On cytochrome b5 from Aquirufa, the nanobody studied here covers a surface of loops and helices where hydrophobic side chains lie among histidines and charged residues.

The target sequence is: MKTYTRSQLALRNGQDKPEIWVAFQGLIYDMTESKLWKNGKHYEHWAGQDLTPELADAPHSEKVFEKFIPIGILAV

The starting nanobody is: QVQLQESGGGLVQAGGSLKLSCTASGLTDDIYNMGWFRQIARKKREFVASINLFVDDTNYLDSVKGRFIISRDDAKNTLYLQMNSLKPEDTAVYYCAASGDIFYSLREGKYHYWGQGTQVTVSS

Folding the sequences together gives this model.
Amino acid sequence: MKTYTRSQLALRNGQDKPEIWVAFQGLIYDMTESKLWKNGKHYEHWAGQDLTPELADAPHSEKVFEKFIPIGILAV
Amino acid sequence: QVQLQESGGGLVQAGGSLKLSCTASGLTDDIYNMGWFRQIARKKREFVASINLFVDDTNYLDSVKGRFIISRDDAKNTLYLQMNSLKPEDTAVYYCAASGDIFYSLREGKYHYWGQGTQVTVSS
Repeated sequence: MKTYTRSQLALRNGQDKPEIWVAFQGLIYDMTESKLWKNGKHYEHWAGQDLTPELADAPHSEKVFEKFIPIGILAV
Repeated sequence: QVQLQESGGGLVQAGGSLKLSCTASGLTDDIYNMGWFRQIARKKREFVASINLFVDDTNYLDSVKGRFIISRDDAKNTLYLQMNSLKPEDTAVYYCAASGDIFYSLREGKYHYWGQGTQVTVSS
């Protein structure tokens, strides 16, 4: 898988670039086609962000990301 | 605007059972997490159990695992908490809570909708 910088991740927020990417535990997920955005739901704080710190105490968050396919690795 | 109403609380002897209900009304199509918190007098609300509707999975406070069962009836928009083998330390006000977030949370601050609470009292 390709490695992306945090700056490259941040551009994929659906506004700067049309893609919507989210990172979790070193992996980047493409959420552009997710119905979470389609119905006008406001998950904009996730778009282009690394959610690892925010979800540190959220059990079973990996199961949520299993609904999506990882597309890359987030650089350290 | 989501509205939550609990019922099913009461007085029960130690070792007994109760089933709590929480009926949701209003705009419920954006709710992905529902759960139960409890408040023992003069303490913070503590997480008890939740169900995540995005991944169809459950999570429990360790001290209630194997005794409490969370479930949902989609047709009735109703969340249940079956409480078995009740202990005096389970005495609390039980609150139903809901969130539009797709992630689990153990933190009460992550839940935006709350019921008024139902009292459960377990006598020794």

Numbering runs sequentially along each chain, without an antibody scheme, and every change is made in the binder. All structures and binding effects are computed estimates that experiments would have to confirm.

The starting nanobody is our first working design. Its Y32 (CDR1) touches target L36, F54 (CDR2) touches target V64, K67 and F68, and L106 (CDR3) touches target P59. Is the predicted effect of Y32K+F54L+L106V on affinity positive, negative, or null? Strongly negative. No reliable binding arrangement emerges, and the loss cannot be assigned to any one change.

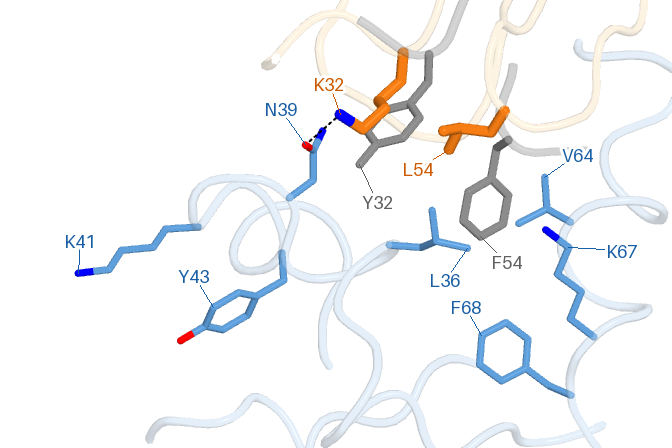
F54L and Y32K are shown with old side chains in gray, new ones in orange, and target residues, including L36, V64, K67 and F68, in blue. In every panel, a dashed line is a polar contact in that particular model; some don't hold up in repeat predictions, and the text doesn't count them.

Does Y32Q, replacing only the ring against target L36, bring about stronger predicted binding than the working design's? Yes, much stronger, and it is kept. Q32 only grazes L36, while binder D101 and the I102 backbone gain hydrogen bonds to target H45 and H42, respectively. A few other contacts disappear, but these CDR3 gains may explain the benefit.

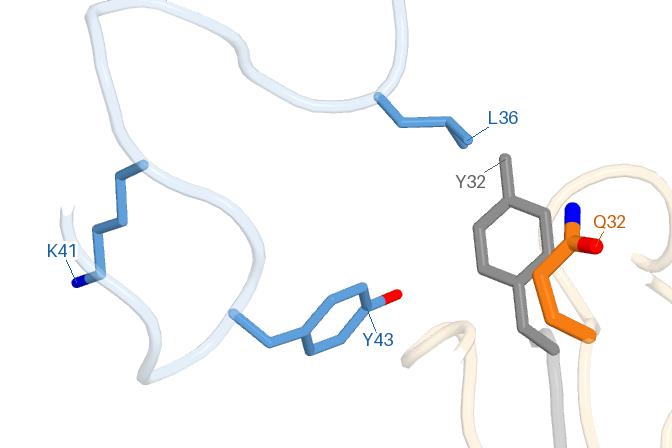
Y32Q is shown with target L36, K41 and Y43.

In CDR3, G100 brushes target H42 and Y43. Is the G100R variant predicted to bind more tightly? No, less tightly. Arginine merely skims H42, and new contacts elsewhere leave the loss unexplained. Perhaps the loop needs glycine's flexibility.

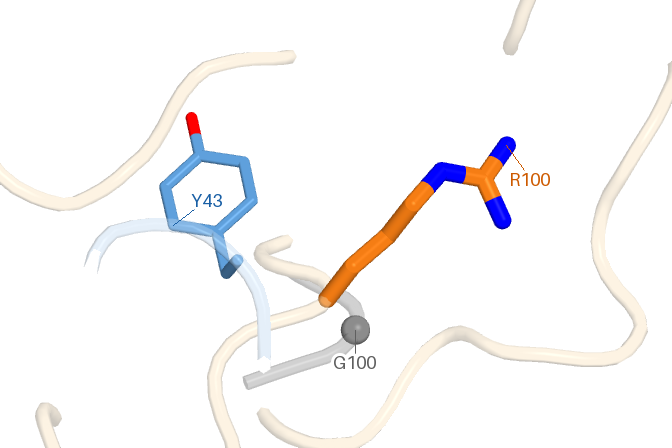
G100R is shown beside target Y43.

K110, also in CDR3, forms a salt bridge with target E44. Is K110R a help, a hindrance, or neither? A hindrance to predicted binding, so lysine stays. Arginine instead pairs with target D57 and hydrogen-bonds to the target's E54 backbone, possibly a poor exchange for E44.

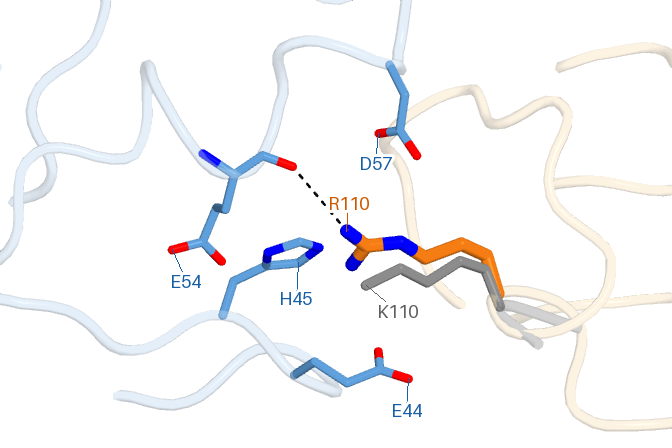
K110R is shown with target E44, H45, E54 and D57.

Binder F54 rests against target L36, V64, K67 and F68. Binder D101 touches target Y43 and bonds to H45, close to the like-charged E44. What is the likely effect of F54W+D101Y? A large loss in predicted binding. W54 retains only L36 and K67, while Y101 switches to target H42 and W46. Either the reduced packing or the missing H45 bond could be responsible.

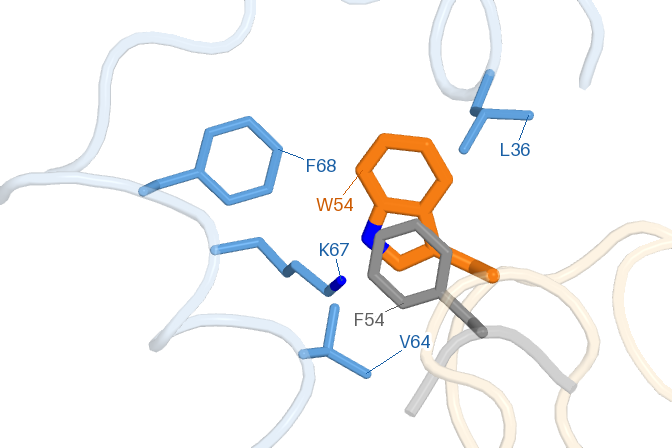
F54W is shown with target L36, V64, K67 and F68.

Binder Q32 lightly meets target L36, and Y104 in CDR3 lies against target P59 and H60. Is the computed effect of Q32Y+Y104F on affinity positive, negative, or null? Positive, and both are carried forward. Y32 again leans on L36, F104 preserves both contacts, and the binder's T58 backbone gains a hydrogen bond to H60. The hydroxyl at 104 seems dispensable, though neither change can take sole credit.

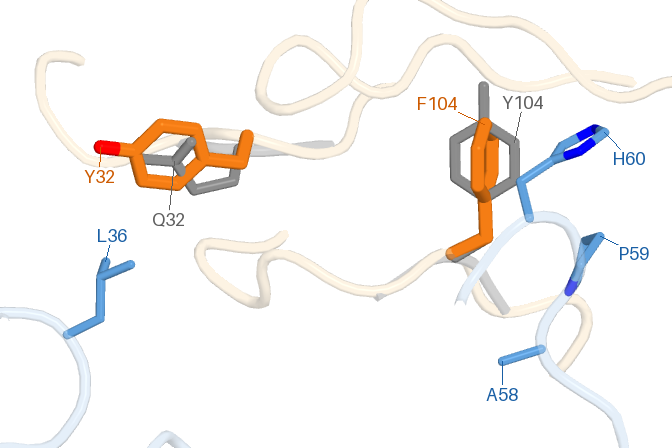
Y104F and Q32Y are shown with target L36, P59 and H60.

F103 in CDR3 nestles among target H45, L55, V64 and F65. Does F103I bring about stronger predicted binding? No, it weakens sharply. Isoleucine keeps the last three partners and reaches target W37 and W46, but the nanobody shifts and its F54 loses a backbone hydrogen bond to target K67. A flat aromatic ring probably fits here in a way that a branched side chain cannot.

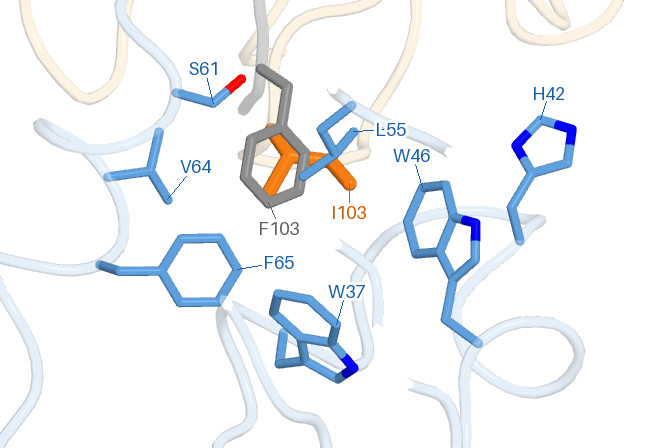
F103I is shown with target W37, W46, L55, V64 and F65.

With binder F103 in that pocket and L106 against target P59, is the F103Q+L106N variant expected to bind more tightly than the working design? No, far less tightly. No dependable complex is predicted. Making two hydrophobic contacts polar plausibly removes much of the reward for burying them.

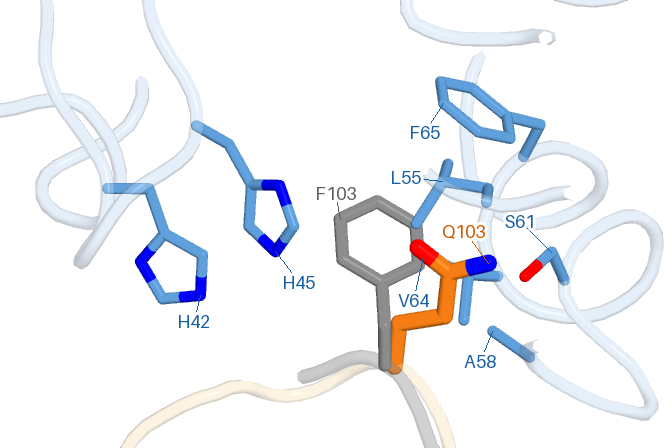
F103Q, laid onto the earlier design's pose, is shown with target H42, H45, L55, V64 and F65.

L53 in CDR2 and S99 in CDR3 have no lasting target contacts, while K110 pairs with target E44. What is your verdict on L53G+S99T+K110R: help, hindrance, or neither? A help to predicted binding, and all three join the working design. G53 still lacks a steady contact, T99 brushes target Y43, the binder's G100 backbone bonds to Y43, and its F103 reaches target H42. This time R110 holds the E44 salt bridge, suggesting that its effect depends on its surroundings, although the three contributions cannot be separated.

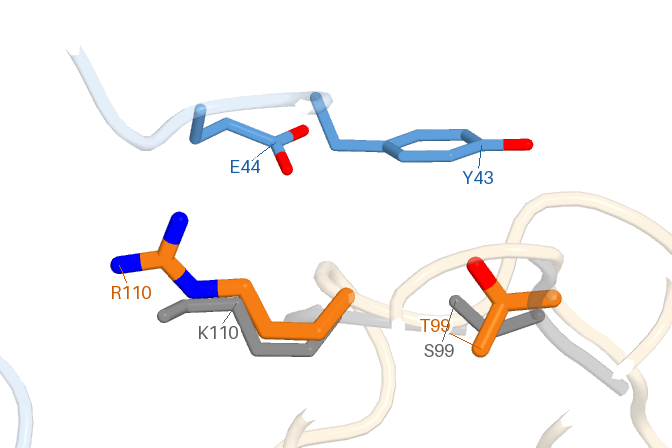
K110R and S99T are shown with target Y43 and E44.

Binder T58 (CDR2) and T99 graze target H60 and Y43, respectively, and F103 fills its pocket. What is the likely effect of T58I+T99L+F103G? A steep loss in predicted binding, with no trustworthy placement of the nanobody. Removing the F103 ring is a natural suspect, but the other changes may contribute.

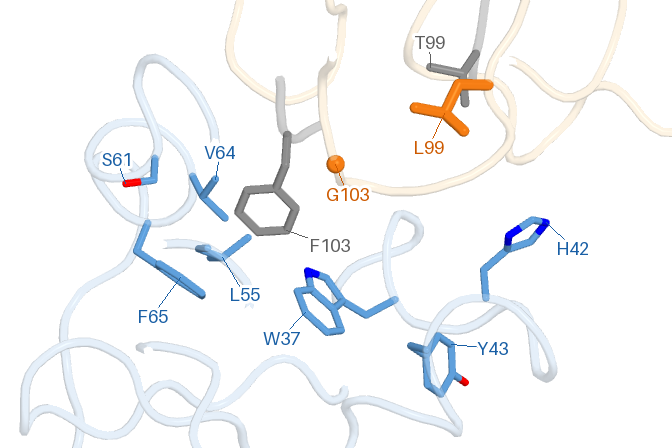
F103G and T99L are shown with target H42, Y43, L55, V64 and F65.

Along CDR3, T99 skims target Y43, I102 touches target L36, H42 and V64, and F104 covers target P59 and H60. Is the predicted effect of T99W+I102W+F104E on affinity positive, negative, or null? Strongly negative. Yet W99 rests on Y43, W102 adds target M31, W37 and F68, and E104 hydrogen-bonds to H60. These contacts do not explain the loss; crowding or the cost of burying a charge might.

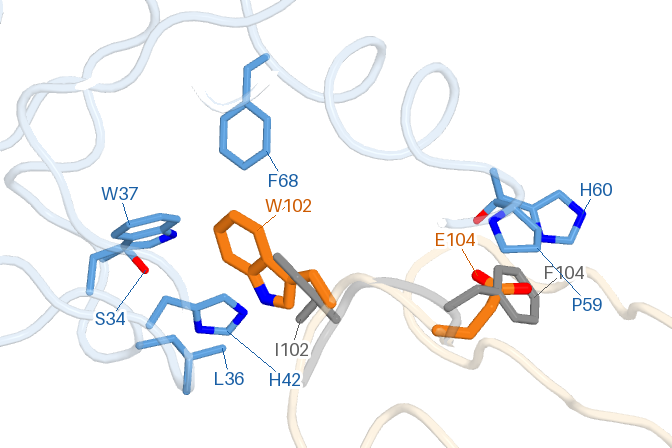
I102W and F104E are shown with target L36, W37, H42, P59 and H60.

Binder Y32 leans on target L36. Does Y32H bring about stronger binding? No, predicted binding roughly matches the working design's, so tyrosine stays. H32 scarcely reaches L36, and binder D57 gains a hydrogen bond to target H60. Close packing at position 32 appears optional.

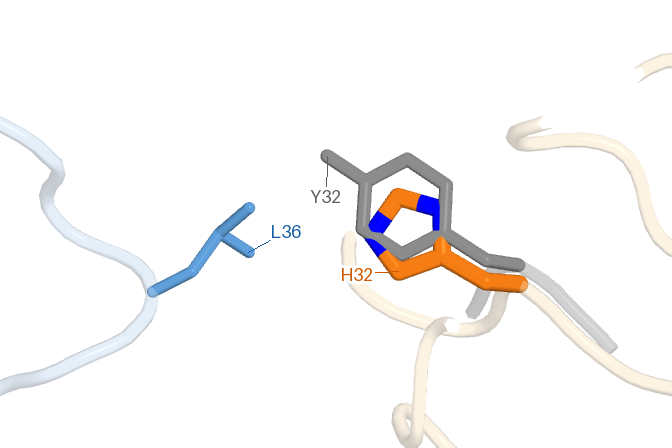
Y32H is shown beside target L36.

Binder F54 spans target L36, V64, K67 and F68. Is the variant with F54L alone modelled to bind more tightly? No, less tightly. The backbone hydrogen bond to K67 survives, but the packing disappears, suggesting that leucine is too small to cover this patch.

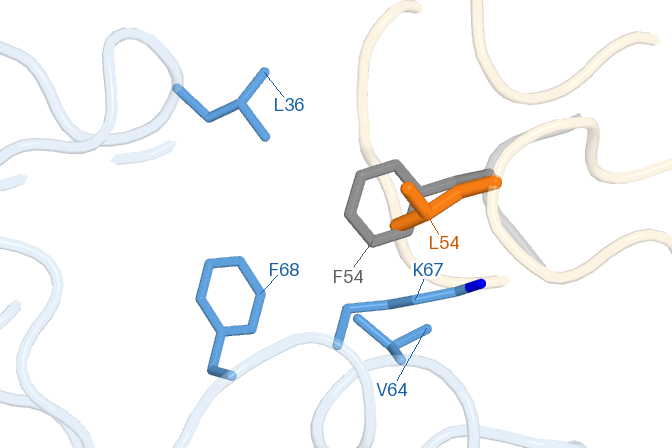
F54L is shown with target L36, V64, K67 and F68.

H112 in CDR3 lies against target Y43 and hydrogen-bonds to target E44. Is H112G a help, a hindrance, or neither? A major hindrance to predicted binding. Glycine makes neither contact, the nanobody shifts, and its G100 and D101 also let go of Y43. The histidine probably braces CDR3 against this target loop.

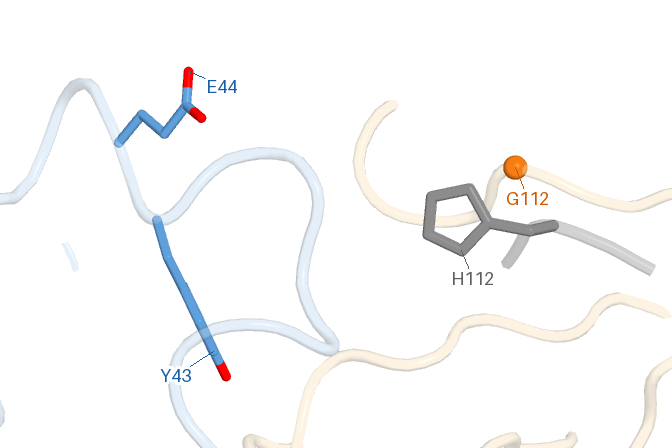
H112G is shown with target Y43 and E44.

Binder T99 makes only glancing contact with target Y43. What is the likely effect of T99P? A large predicted loss in binding, with no convincing complex. Proline restricts the backbone and lacks an amide hydrogen, so it may distort the base of CDR3.

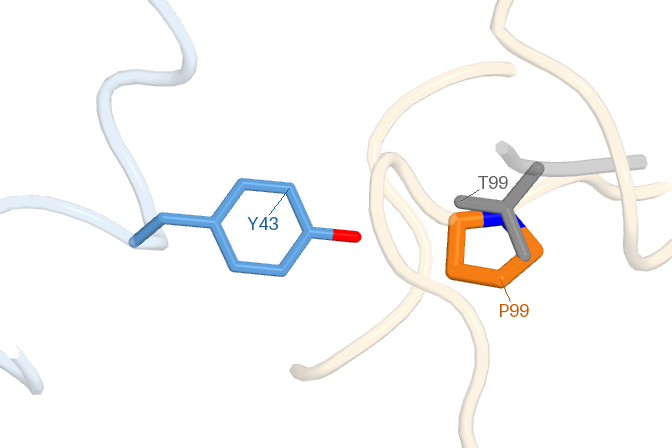
T99P is shown beside target Y43.

Binder F54 and I102 share target L36 and V64, with F54 also on target K67 and F68 and I102 on target H42. Is the computed effect of F54Y+I102Y on affinity positive, negative, or null? Negative. Y102 keeps its partners and adds a hydrogen bond to target W37, but Y54 loses L36 and F68, and binder G100 loses its bond to target Y43. Extra bulk and hydroxyl groups may suit this hydrophobic patch poorly.

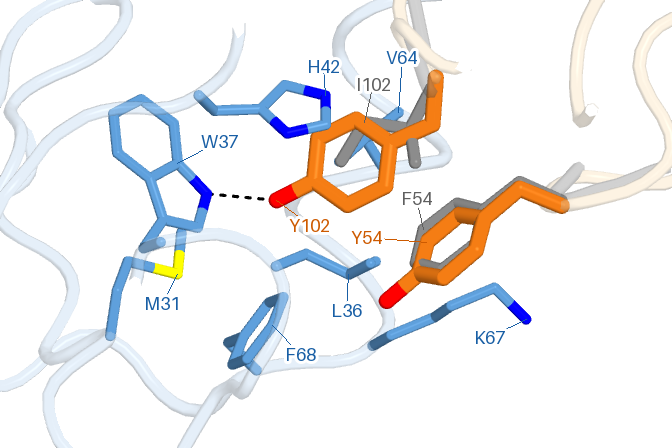
I102Y and F54Y are shown with target L36, W37, H42, V64, K67 and F68.

The best design overall carries L53G+S99T+Y104F+K110R and is predicted to bind far better than the starting nanobody. Its sequence is: QVQLQESGGGLVQAGGSLKLSCTASGLTDDIYNMGWFRQIARKKREFVASINGFVDDTNYLDSVKGRFIISRDDAKNTLYLQMNSLKPEDTAVYYCAATGDIFFSLREGRYHYWGQGTQVTVSS

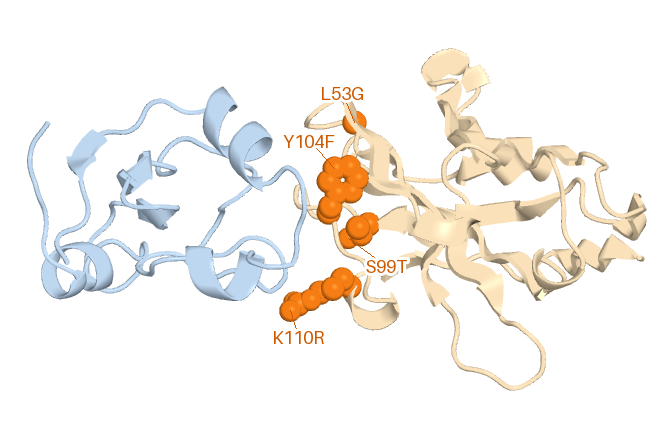
The final complex shows the target in pale blue and the binder in pale orange, with side chains that differ from the start as orange spheres.

The predictions favor a binder with a closely fitted hydrophobic center: phenylalanine at 103 against target L55, V64 and F65, phenylalanine at 54 across target L36, V64, K67 and F68, isoleucine at 102 beside target H42, and an aromatic ring at 104 over target P59 and H60. The evidence for 102 and 104 comes only from combined changes. Along the target's Y43 to H45 loop, they favor binder G100, D101 and H112 for hydrogen bonding, with a positive side chain at 110 placed to reach target E44. Binder position 32 is more permissive, accepting tyrosine, glutamine or histidine.

They argue against shrinking F54 or F103, stripping away H112, and placing proline at 99 or arginine at 100. Combinations that make the hydrophobic center bulkier or more polar also fare poorly, even when they add contacts.